Nanobody designs against a four helix bundle protein

The target is a four helix bundle protein from Ignavibacteria.

Target sequence: MDKQQLLNRTKIFALEIINFVSLLPNNNVGNIISRQILKSGTSIGANYRAACRAKSKDDFRYKIKIVEEEADETLYWLQLIFESKILTDVLVEKLIKEADELTAIFTSISKTSRNS

Starting nanobody sequence: QVQLQESGGGLVAAGGSLRLSCAASGNISSIAMTGWYRQAPGKERELVASIFATGYTYYADSVKGRFTISRDNAKNTVYLAMASLKPEDTAVYYCAARTRPTGDSFTLSGDSYLYWGQGTQVTVSS

A model of the two together, with the target as the first chain:
């Protein structure tokens, strides 16, 4: 997967998260989780974009670590939504799979960047 | 409460086209997402396409480029235009609408806010 493909993939994921939160309940629990997942889910692409413009190898490694953490946090929120039964639509399962794949991708990039 | 009525299924030759309709009634202003799901014999139900109240659309990879979901707000109807149909598309197609839960509950079941139509059969002959 090249850089441009991953930039696009993370943007698509962010758009999916933005629309997905409209399905969460309009109450204290739903509004808190919506805010958290909106932040973490859109930050994956935003920080990867910044990593692609890094000014040094150290800057790149720092930003990729942030991307990895945001992807893993987003995975956590989606799992919590599904396991708490707040929302159990197959769309949530698709988003869990994508968040897990993105986490794995950025974990691999982070490990590779540490070896250089 | 939301009621959904599918129509437009039938028998079609491979490579053909079909348009499914999902007419919604009841508390339609509460609908946050309408989706088309399908279930072939012996397989799990899968999401095919969905359209959010915002107009944002989602498609399963297996139907991208061949299927189009759209909404006519004047008729409260969501459509699935299916083109380049394959025998693998043979299934019962279900319309489903998800409303956004409201209130002061922390343990709302997602199933309490998901409404299904009765399904329409699509059969694609080789």
């Amino acid at each position: 997967m090249d850089k441009q493909q991953l930039l696009n993939r993370t943007k698509i994921f962010a758009l999916e998260i933005i629309n997905f939160v409209s399905l969460l309940p309009n109450n204290n629990v739903g509004n808190i989780i919506s805010r958290q997942i909106l932040k973490s889910g859109t930050s994956i692409g935003a920080n990867y974009r910044a990593a692609c413009r890094a000014k040094s190898k150290d800057d790149f490694r720092y930003k990729i670590k942030i991307v990895e953490e945001e992807a893993d946090e987003t995975l956590y929120w989606l799992q919590l939504i599904f396991e708490s039964k707040i929302l159990t639509d197959v769309l949530v399962e698709k988003l869990i799979k994508e968040a897990d794949e993105l986490t794995a991708i950025f974990t691999s990039i982070s490990k590779t960047s540490r070896n250089s | 409460q939301v009621q959904l009525q599918e129509s437009g299924g039938g028998l079609v030759a491979a490579g053909g086209s079909l348009r499914l309709s999902c007419a919604a009634s009841g508390n339609i202003s509460s609908i946050a997402m309408t989706g088309w799901y399908r279930q072939a014999p012996g397989k799990e139900r899968e999401l095919v396409a969905s359209i959010f109240a915002t107009g944002y659309t989602y498609y399963a990879d297996s139907v991208k480029g061949r299927f189009t979901i759209s909404r006519d707000n004047a008729k409260n109807t969501v459509y699935l235009a299916m083109a380049s149909l394959k025998p693998e598309d043979t299934a019962v197609y279900y319309c489903a609408a998800r409303t956004r839960p409201t209130g002061d509950s922390f343990t709302l079941s997602g199933d309490s806010y998901l409404y299904w139509g009765q399904g329409t059969q699509v059969t694609v002959s080789s």

All structures and binding outcomes here are computed predictions, not measurements.

1. With T102D (numbering is sequential along each chain), the binder is predicted to hold the target less firmly. This CDR3 residue only grazes the target's Asn26, whether threonine or aspartate. The mutation adds a negative charge, but the contacts do not explain the loss. The starting design remains the running best.

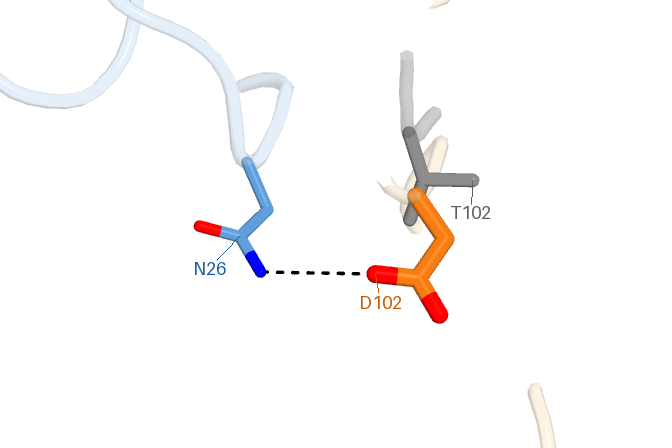
T102D beside the target's Asn26, with the old side chain in gray, the new one in orange and the target in blue. Dashes in these pictures mark polar contacts in a single prediction; the text goes by what most predictions agree on, which may be fewer bonds.

2. G110A, placed in the running best, leaves predicted binding about where it was. In CDR3, Gly110 skims the target's Lys85, Ile86 and Leu87, whereas Ala110 rests against Leu87 and forms a backbone-to-backbone hydrogen bond with Ile86. The binder's Ser109 and Asp111 also gain hydrogen bonds to this target loop. The added contacts bring no clear benefit, and the mutation is set aside.

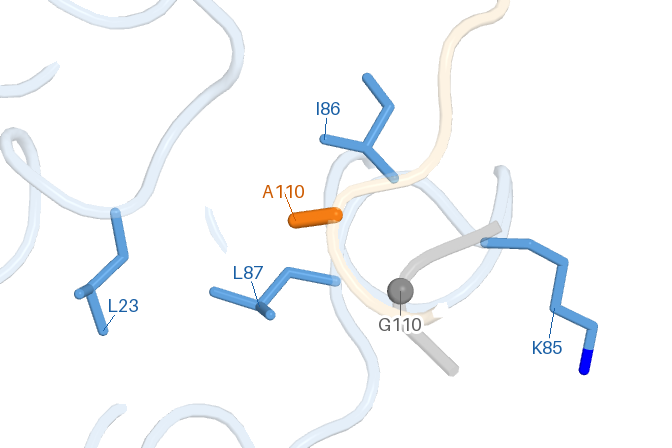
G110A with the target's Leu23, Lys85, Ile86 and Leu87.

3. The P101G variant, modelled with the target, is seemingly a weaker binder. Glycine keeps this CDR3 position's backbone hydrogen bond with the target's Asn26 but loses proline's packing against Pro25, and the binder's Arg98 stops packing against the target's Asp89. The proline ring may both supply contact surface and stiffen the loop. Pro101 stays.

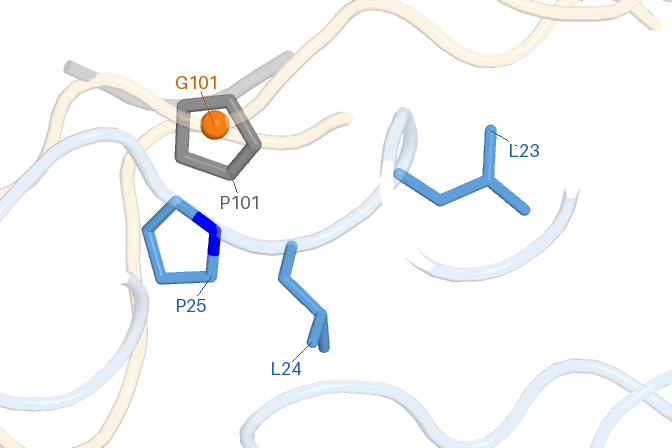
P101G with the target's Leu23, Leu24 and Pro25.

4. The R100L variant's predicted affinity sinks far below that of the running best. Arg100 in CDR3 hydrogen-bonds to the backbone of the target's Leu24 and lies against Asn26. With leucine, no reliable binding geometry emerges. A leucine side chain cannot donate that hydrogen bond, which may be part of the cost. Arg100 is retained.

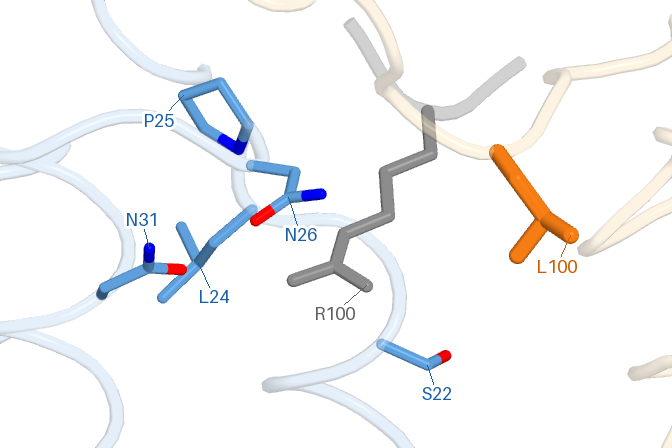
R100L with the target's Ser22, Leu24, Pro25, Asn26 and Asn31.

5. For R98H+L108V+G110A, all in CDR3, computed affinity is higher than for the running best. His98 trades arginine's salt bridge with the target's Asp89 for a hydrogen bond, and still packs against Leu23 and Asp89, though no longer Leu87. Val108, like the leucine before it, makes only glancing contact. Ala110 again engages the target's Ile86 and Leu87. Nearby, the binder's Ser109 bonds to the target's Lys85 backbone, while its Asp111 and Tyr37 gain packing against the target's Leu87 and Asp89, respectively. G110A alone is neutral, so the gain presumably needs at least one of the other mutations. This design becomes the running best.

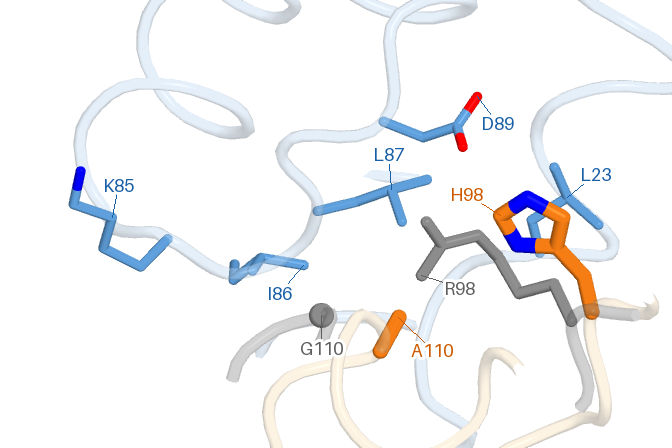
R98H+G110A with the target's Leu23, Lys85, Ile86, Leu87 and Asp89.

6. When Y56H+P101V+V108I is introduced, predicted binding is weakened. Tyr56 in CDR2 covers Leu15, Glu16 and Asn19 on a target helix, but the smaller histidine reaches only Asn19. In CDR3, Val101 still meets the target's Pro25 and Ile108 stays peripheral, while Ser109 and Ala110 lose their hold on the target's Lys85 to Leu87. Either loss could matter, and none of the mutations is kept.

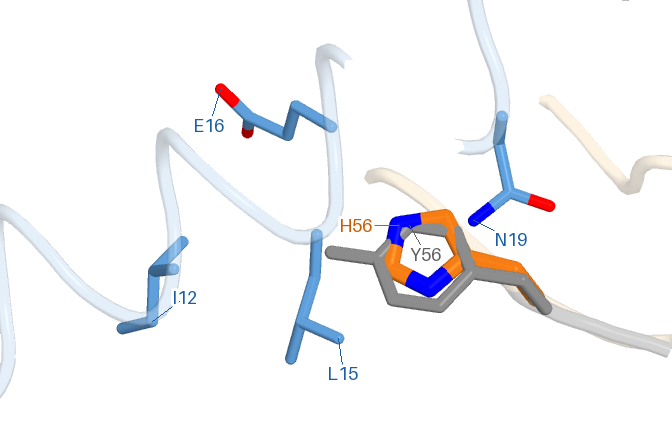
Y56H with the target's Ile12, Leu15, Glu16 and Asn19.

7. With Y56V+R100K+A110R, the binder is expected to hold the target far less firmly. The complex cannot be modelled with confidence, so the new contacts are unknown. Valine may be too short to cover the target helix, and arginine may crowd the target's Ile86 and Leu87 where alanine fits, but the effects cannot be separated. The running best stands.

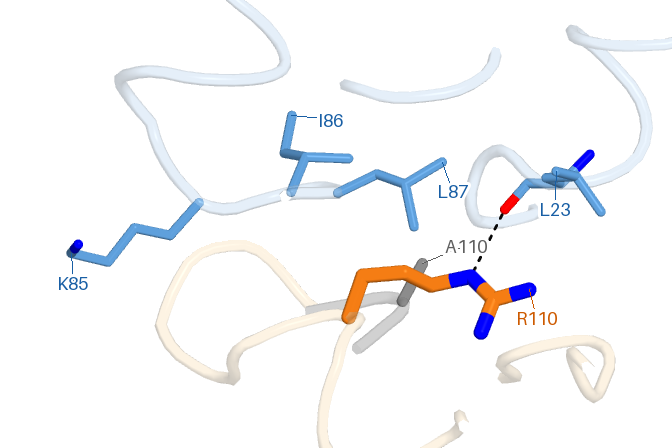
A110R with the target's Leu23, Lys85, Ile86 and Leu87.

8. D111S, placed in the running best, shifts predicted binding unfavorably. Asp111 in CDR3 lies against the target's Leu87 and Thr88 and hydrogen-bonds to both the backbone and side chain of Thr88. The shorter, neutral serine makes no lasting contact, and the binder's Ser109 and Ala110 also let go. New contacts from its Gly103 and Tyr113 apparently do not compensate, and Asp111 stays.

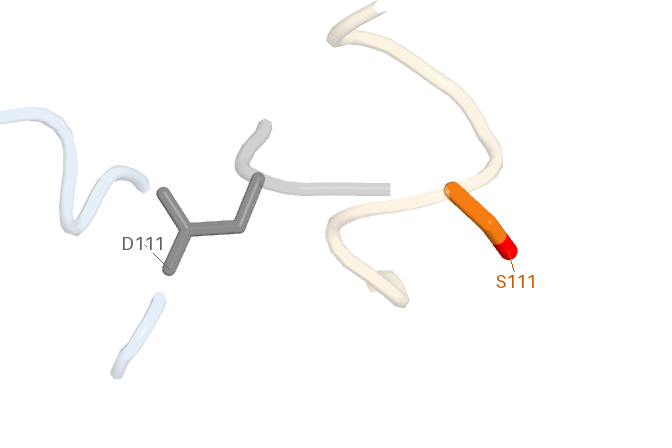
D111S, with the old binder laid onto the new pose and no target residue near enough to draw.

9. The M33L variant, modelled in the complex, appears to be a much weaker binder. Both side chains at this CDR1 position touch the target's Leu23, but the binder's Tyr37, Leu47 and His98 lose packing against the target's Asp89, Leu91 and Leu23, respectively. Branched leucine may unsettle a patch that flexible methionine fits easily. Met33 is kept.

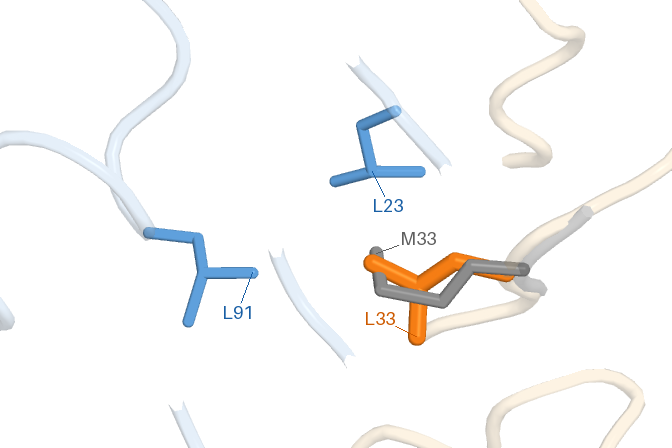
M33L with the target's Leu23 and Leu91.

10. The D111Y variant's computed affinity falls far below that of the running best. Tyrosine leans on the target's Lys85 and gives up aspartate's bonds to Thr88. The binder's Ser109 and Ala110 again disengage, although its Ser112 gains a bond to the target's Leu23 backbone. Since both a smaller and a larger replacement fare worse, Asp111 probably anchors this stretch, and it remains.

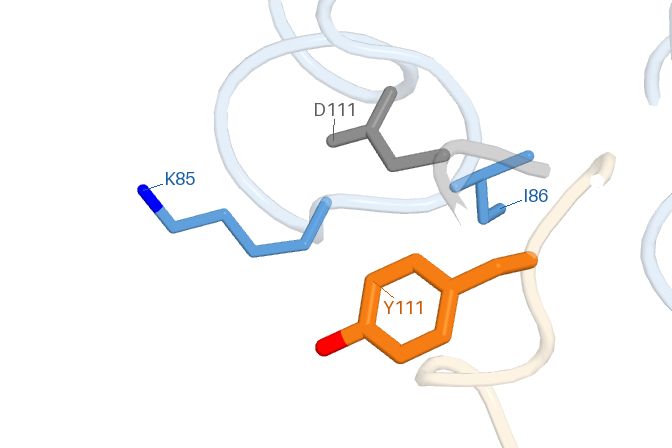
D111Y with the target's Lys85 and Ile86, the old binder laid onto the new pose.

11. For A110S, predicted affinity is lower than for the running best. Serine loses alanine's contacts with the target's Ile86 and Leu87, and the binder's flanking Ser109 and Asp111 lose their bonds to the target backbone. A hydroxyl may be poorly suited to the nonpolar surface of the target's Leu87. Ala110 is retained.

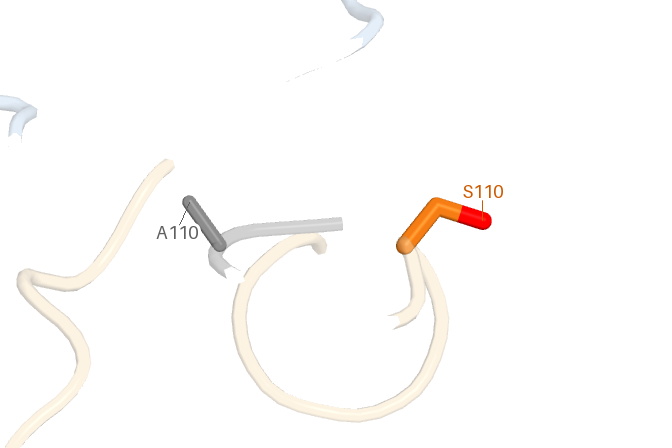
A110S, with the old binder overlaid on the new pose and no target residue close enough to show.

12. When F52I is introduced, predicted binding is greatly weakened. Phe52 in CDR2 sits against Asn19 and Leu23 on the target helix, and the isoleucine design finds no dependable placement. A broad, flat ring probably covers this surface better than a shorter branched chain. Phe52 stays.

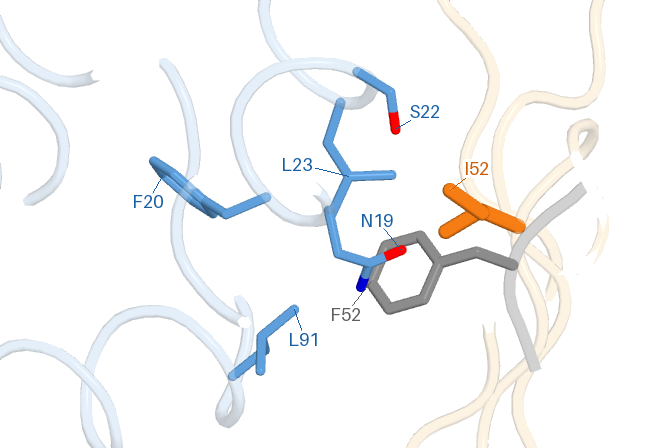
F52I with the target's Asn19, Phe20, Ser22, Leu23 and Leu91.

13. With V108H, the modelled binder holds the target less firmly. Val108 only brushes the target's Pro25 and Asn27, and histidine makes no persistent contact. The binder's His98, however, loses its hydrogen bond and packing with the target's Asp89, suggesting an indirect effect through the shape of CDR3. Val108 is kept.

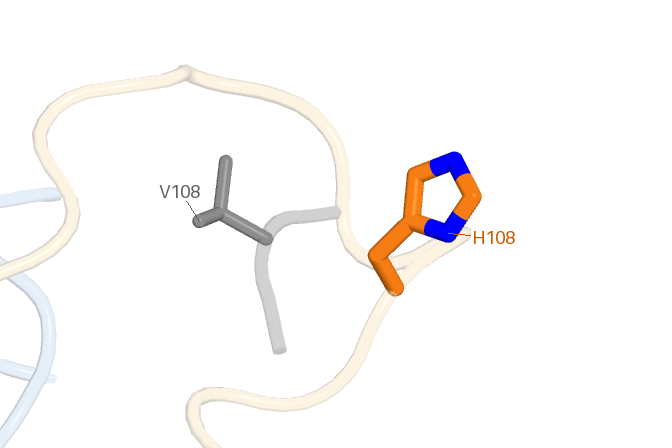
V108H, with the old binder superimposed on the new pose and no target residue within drawing range.

14. S109G, placed in the running best, shifts computed binding sharply for the worse. Glycine lacks the hydroxyl that bonds to the target's Lys85 backbone, and the binder's Asp111 also loses contacts with the target's Leu87 and Thr88. The missing bond and added flexibility may loosen this whole CDR3 segment. Ser109 remains.

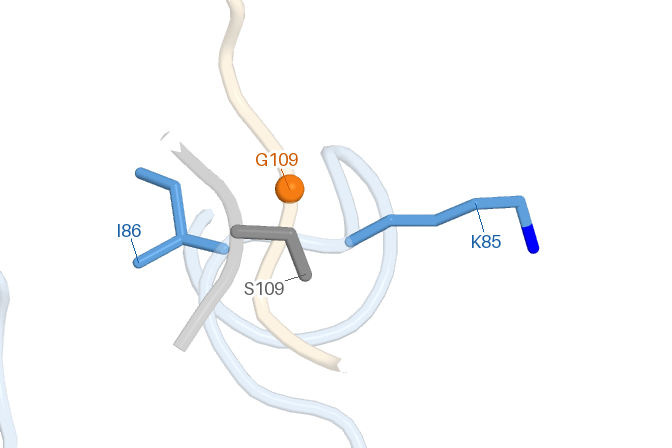
S109G with the target's Lys85 and Ile86.

15. The F52H+R100K+L114M variant, modelled with the target, is seemingly a far weaker binder. His52 hydrogen-bonds to the target's Ser22 and the Asn19 backbone but loses phenylalanine's packing against Leu23. In CDR3, Lys100 makes the same light contacts as Arg100 does in the running best, and Met114 settles against the target's Asp89. Lost nonpolar contact at binder position 52 would fit the F52I result, though it is not isolated here. All three mutations are dropped.

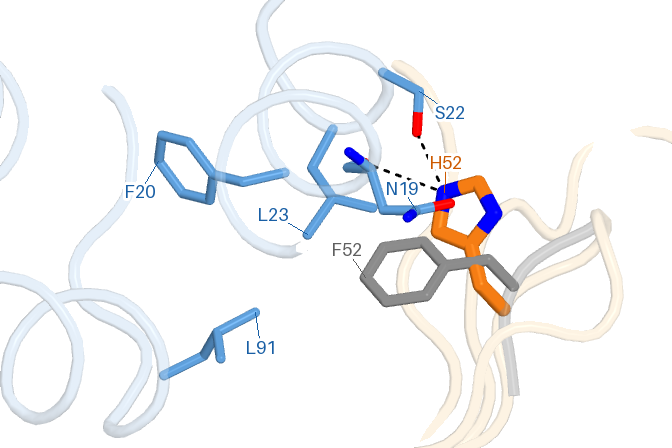
F52H with the target's Asn19, Phe20, Ser22, Leu23 and Leu91.

16. The Y58I variant's predicted affinity rises above that of the running best. Tyr58 in CDR2 packs only against the target's Lys94, while isoleucine also reaches Glu16 and Leu91. A compact nonpolar side chain seems to fit better between these helical residues. Y58I joins the running best.

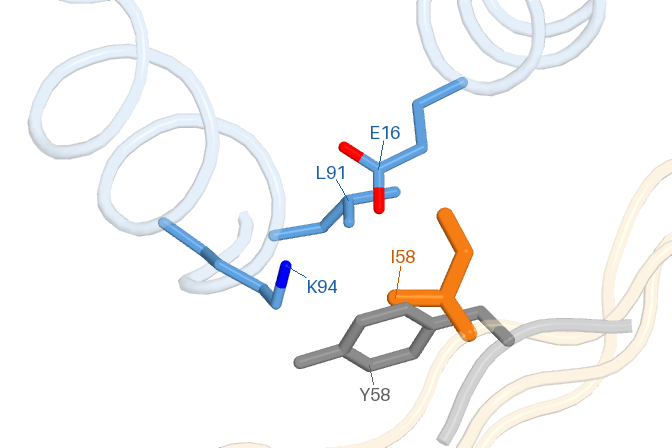
Y58I with the target's Glu16, Leu91 and Lys94.

17. For D104Y, computed affinity is higher than for the running best. Asp104 in CDR3 has no stable target contact, whereas tyrosine lies against the target's Asn27 and hydrogen-bonds to the Asn28 backbone. The binder's Gly103, Ser105 and Thr107 gain backbone hydrogen bonds to the target's Asn26 or Asn27. In exchange, the binder's Pro101 releases the target's Pro25 and Asn26, and its Phe106 leaves the target's Val29. CDR3 appears to resettle along this polar stretch, and the mutation is kept.

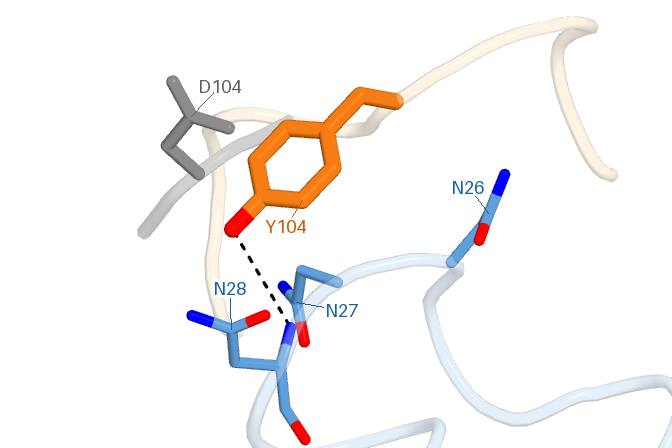
D104Y with the target's Asn26, Asn27 and Asn28, the old binder laid onto the new pose.

The best design overall carries Y58I+R98H+D104Y+L108V+G110A. It is predicted to bind far better than the starting design, with a confidently modelled interface.

Final sequence: QVQLQESGGGLVAAGGSLRLSCAASGNISSIAMTGWYRQAPGKERELVASIFATGYTIYADSVKGRFTISRDNAKNTVYLAMASLKPEDTAVYYCAAHTRPTGYSFTVSADSYLYWGQGTQVTVSS

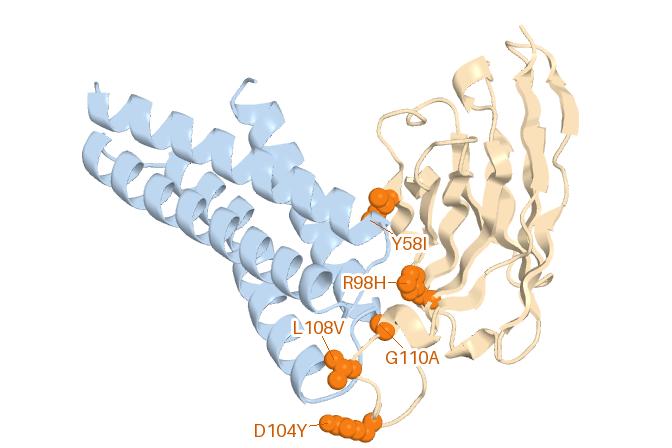
The whole final complex, with the target in pale blue, the binder in pale orange and the mutated side chains as orange spheres.

On the target's helices, the predictions favor nonpolar cover around Leu23 and Leu91. The binder supplies it with flexible Met33, aromatic Phe52 and compact Ile58, supported by framework Leu47. Its Tyr56 spans the target's Leu15, Glu16 and Asn19, although replacements there are tested only in combination.

Along the target loop from Lys85 to Asp89, they favor hydrogen bonding and a close fit: a hydroxyl at binder position 109, a small nonpolar side chain at 110 and aspartate at 111. These residues tend to lose contact together. The binder's Tyr37 and His98 bond to the target's Asp89. Along the target's Leu24 to Asn28, the favored binder offers Arg100, Tyr104 and backbone hydrogen bonds from CDR3.

The predictions argue against branched aliphatic replacements for the binder's Met33, Phe52 or Arg100, glycine at 101 or 109, aspartate at 102, histidine at 108, serine at 110, and serine or tyrosine at 111. Even a mutation that keeps its own contact, such as M33L, can cost contacts elsewhere, so each is best judged across the whole interface.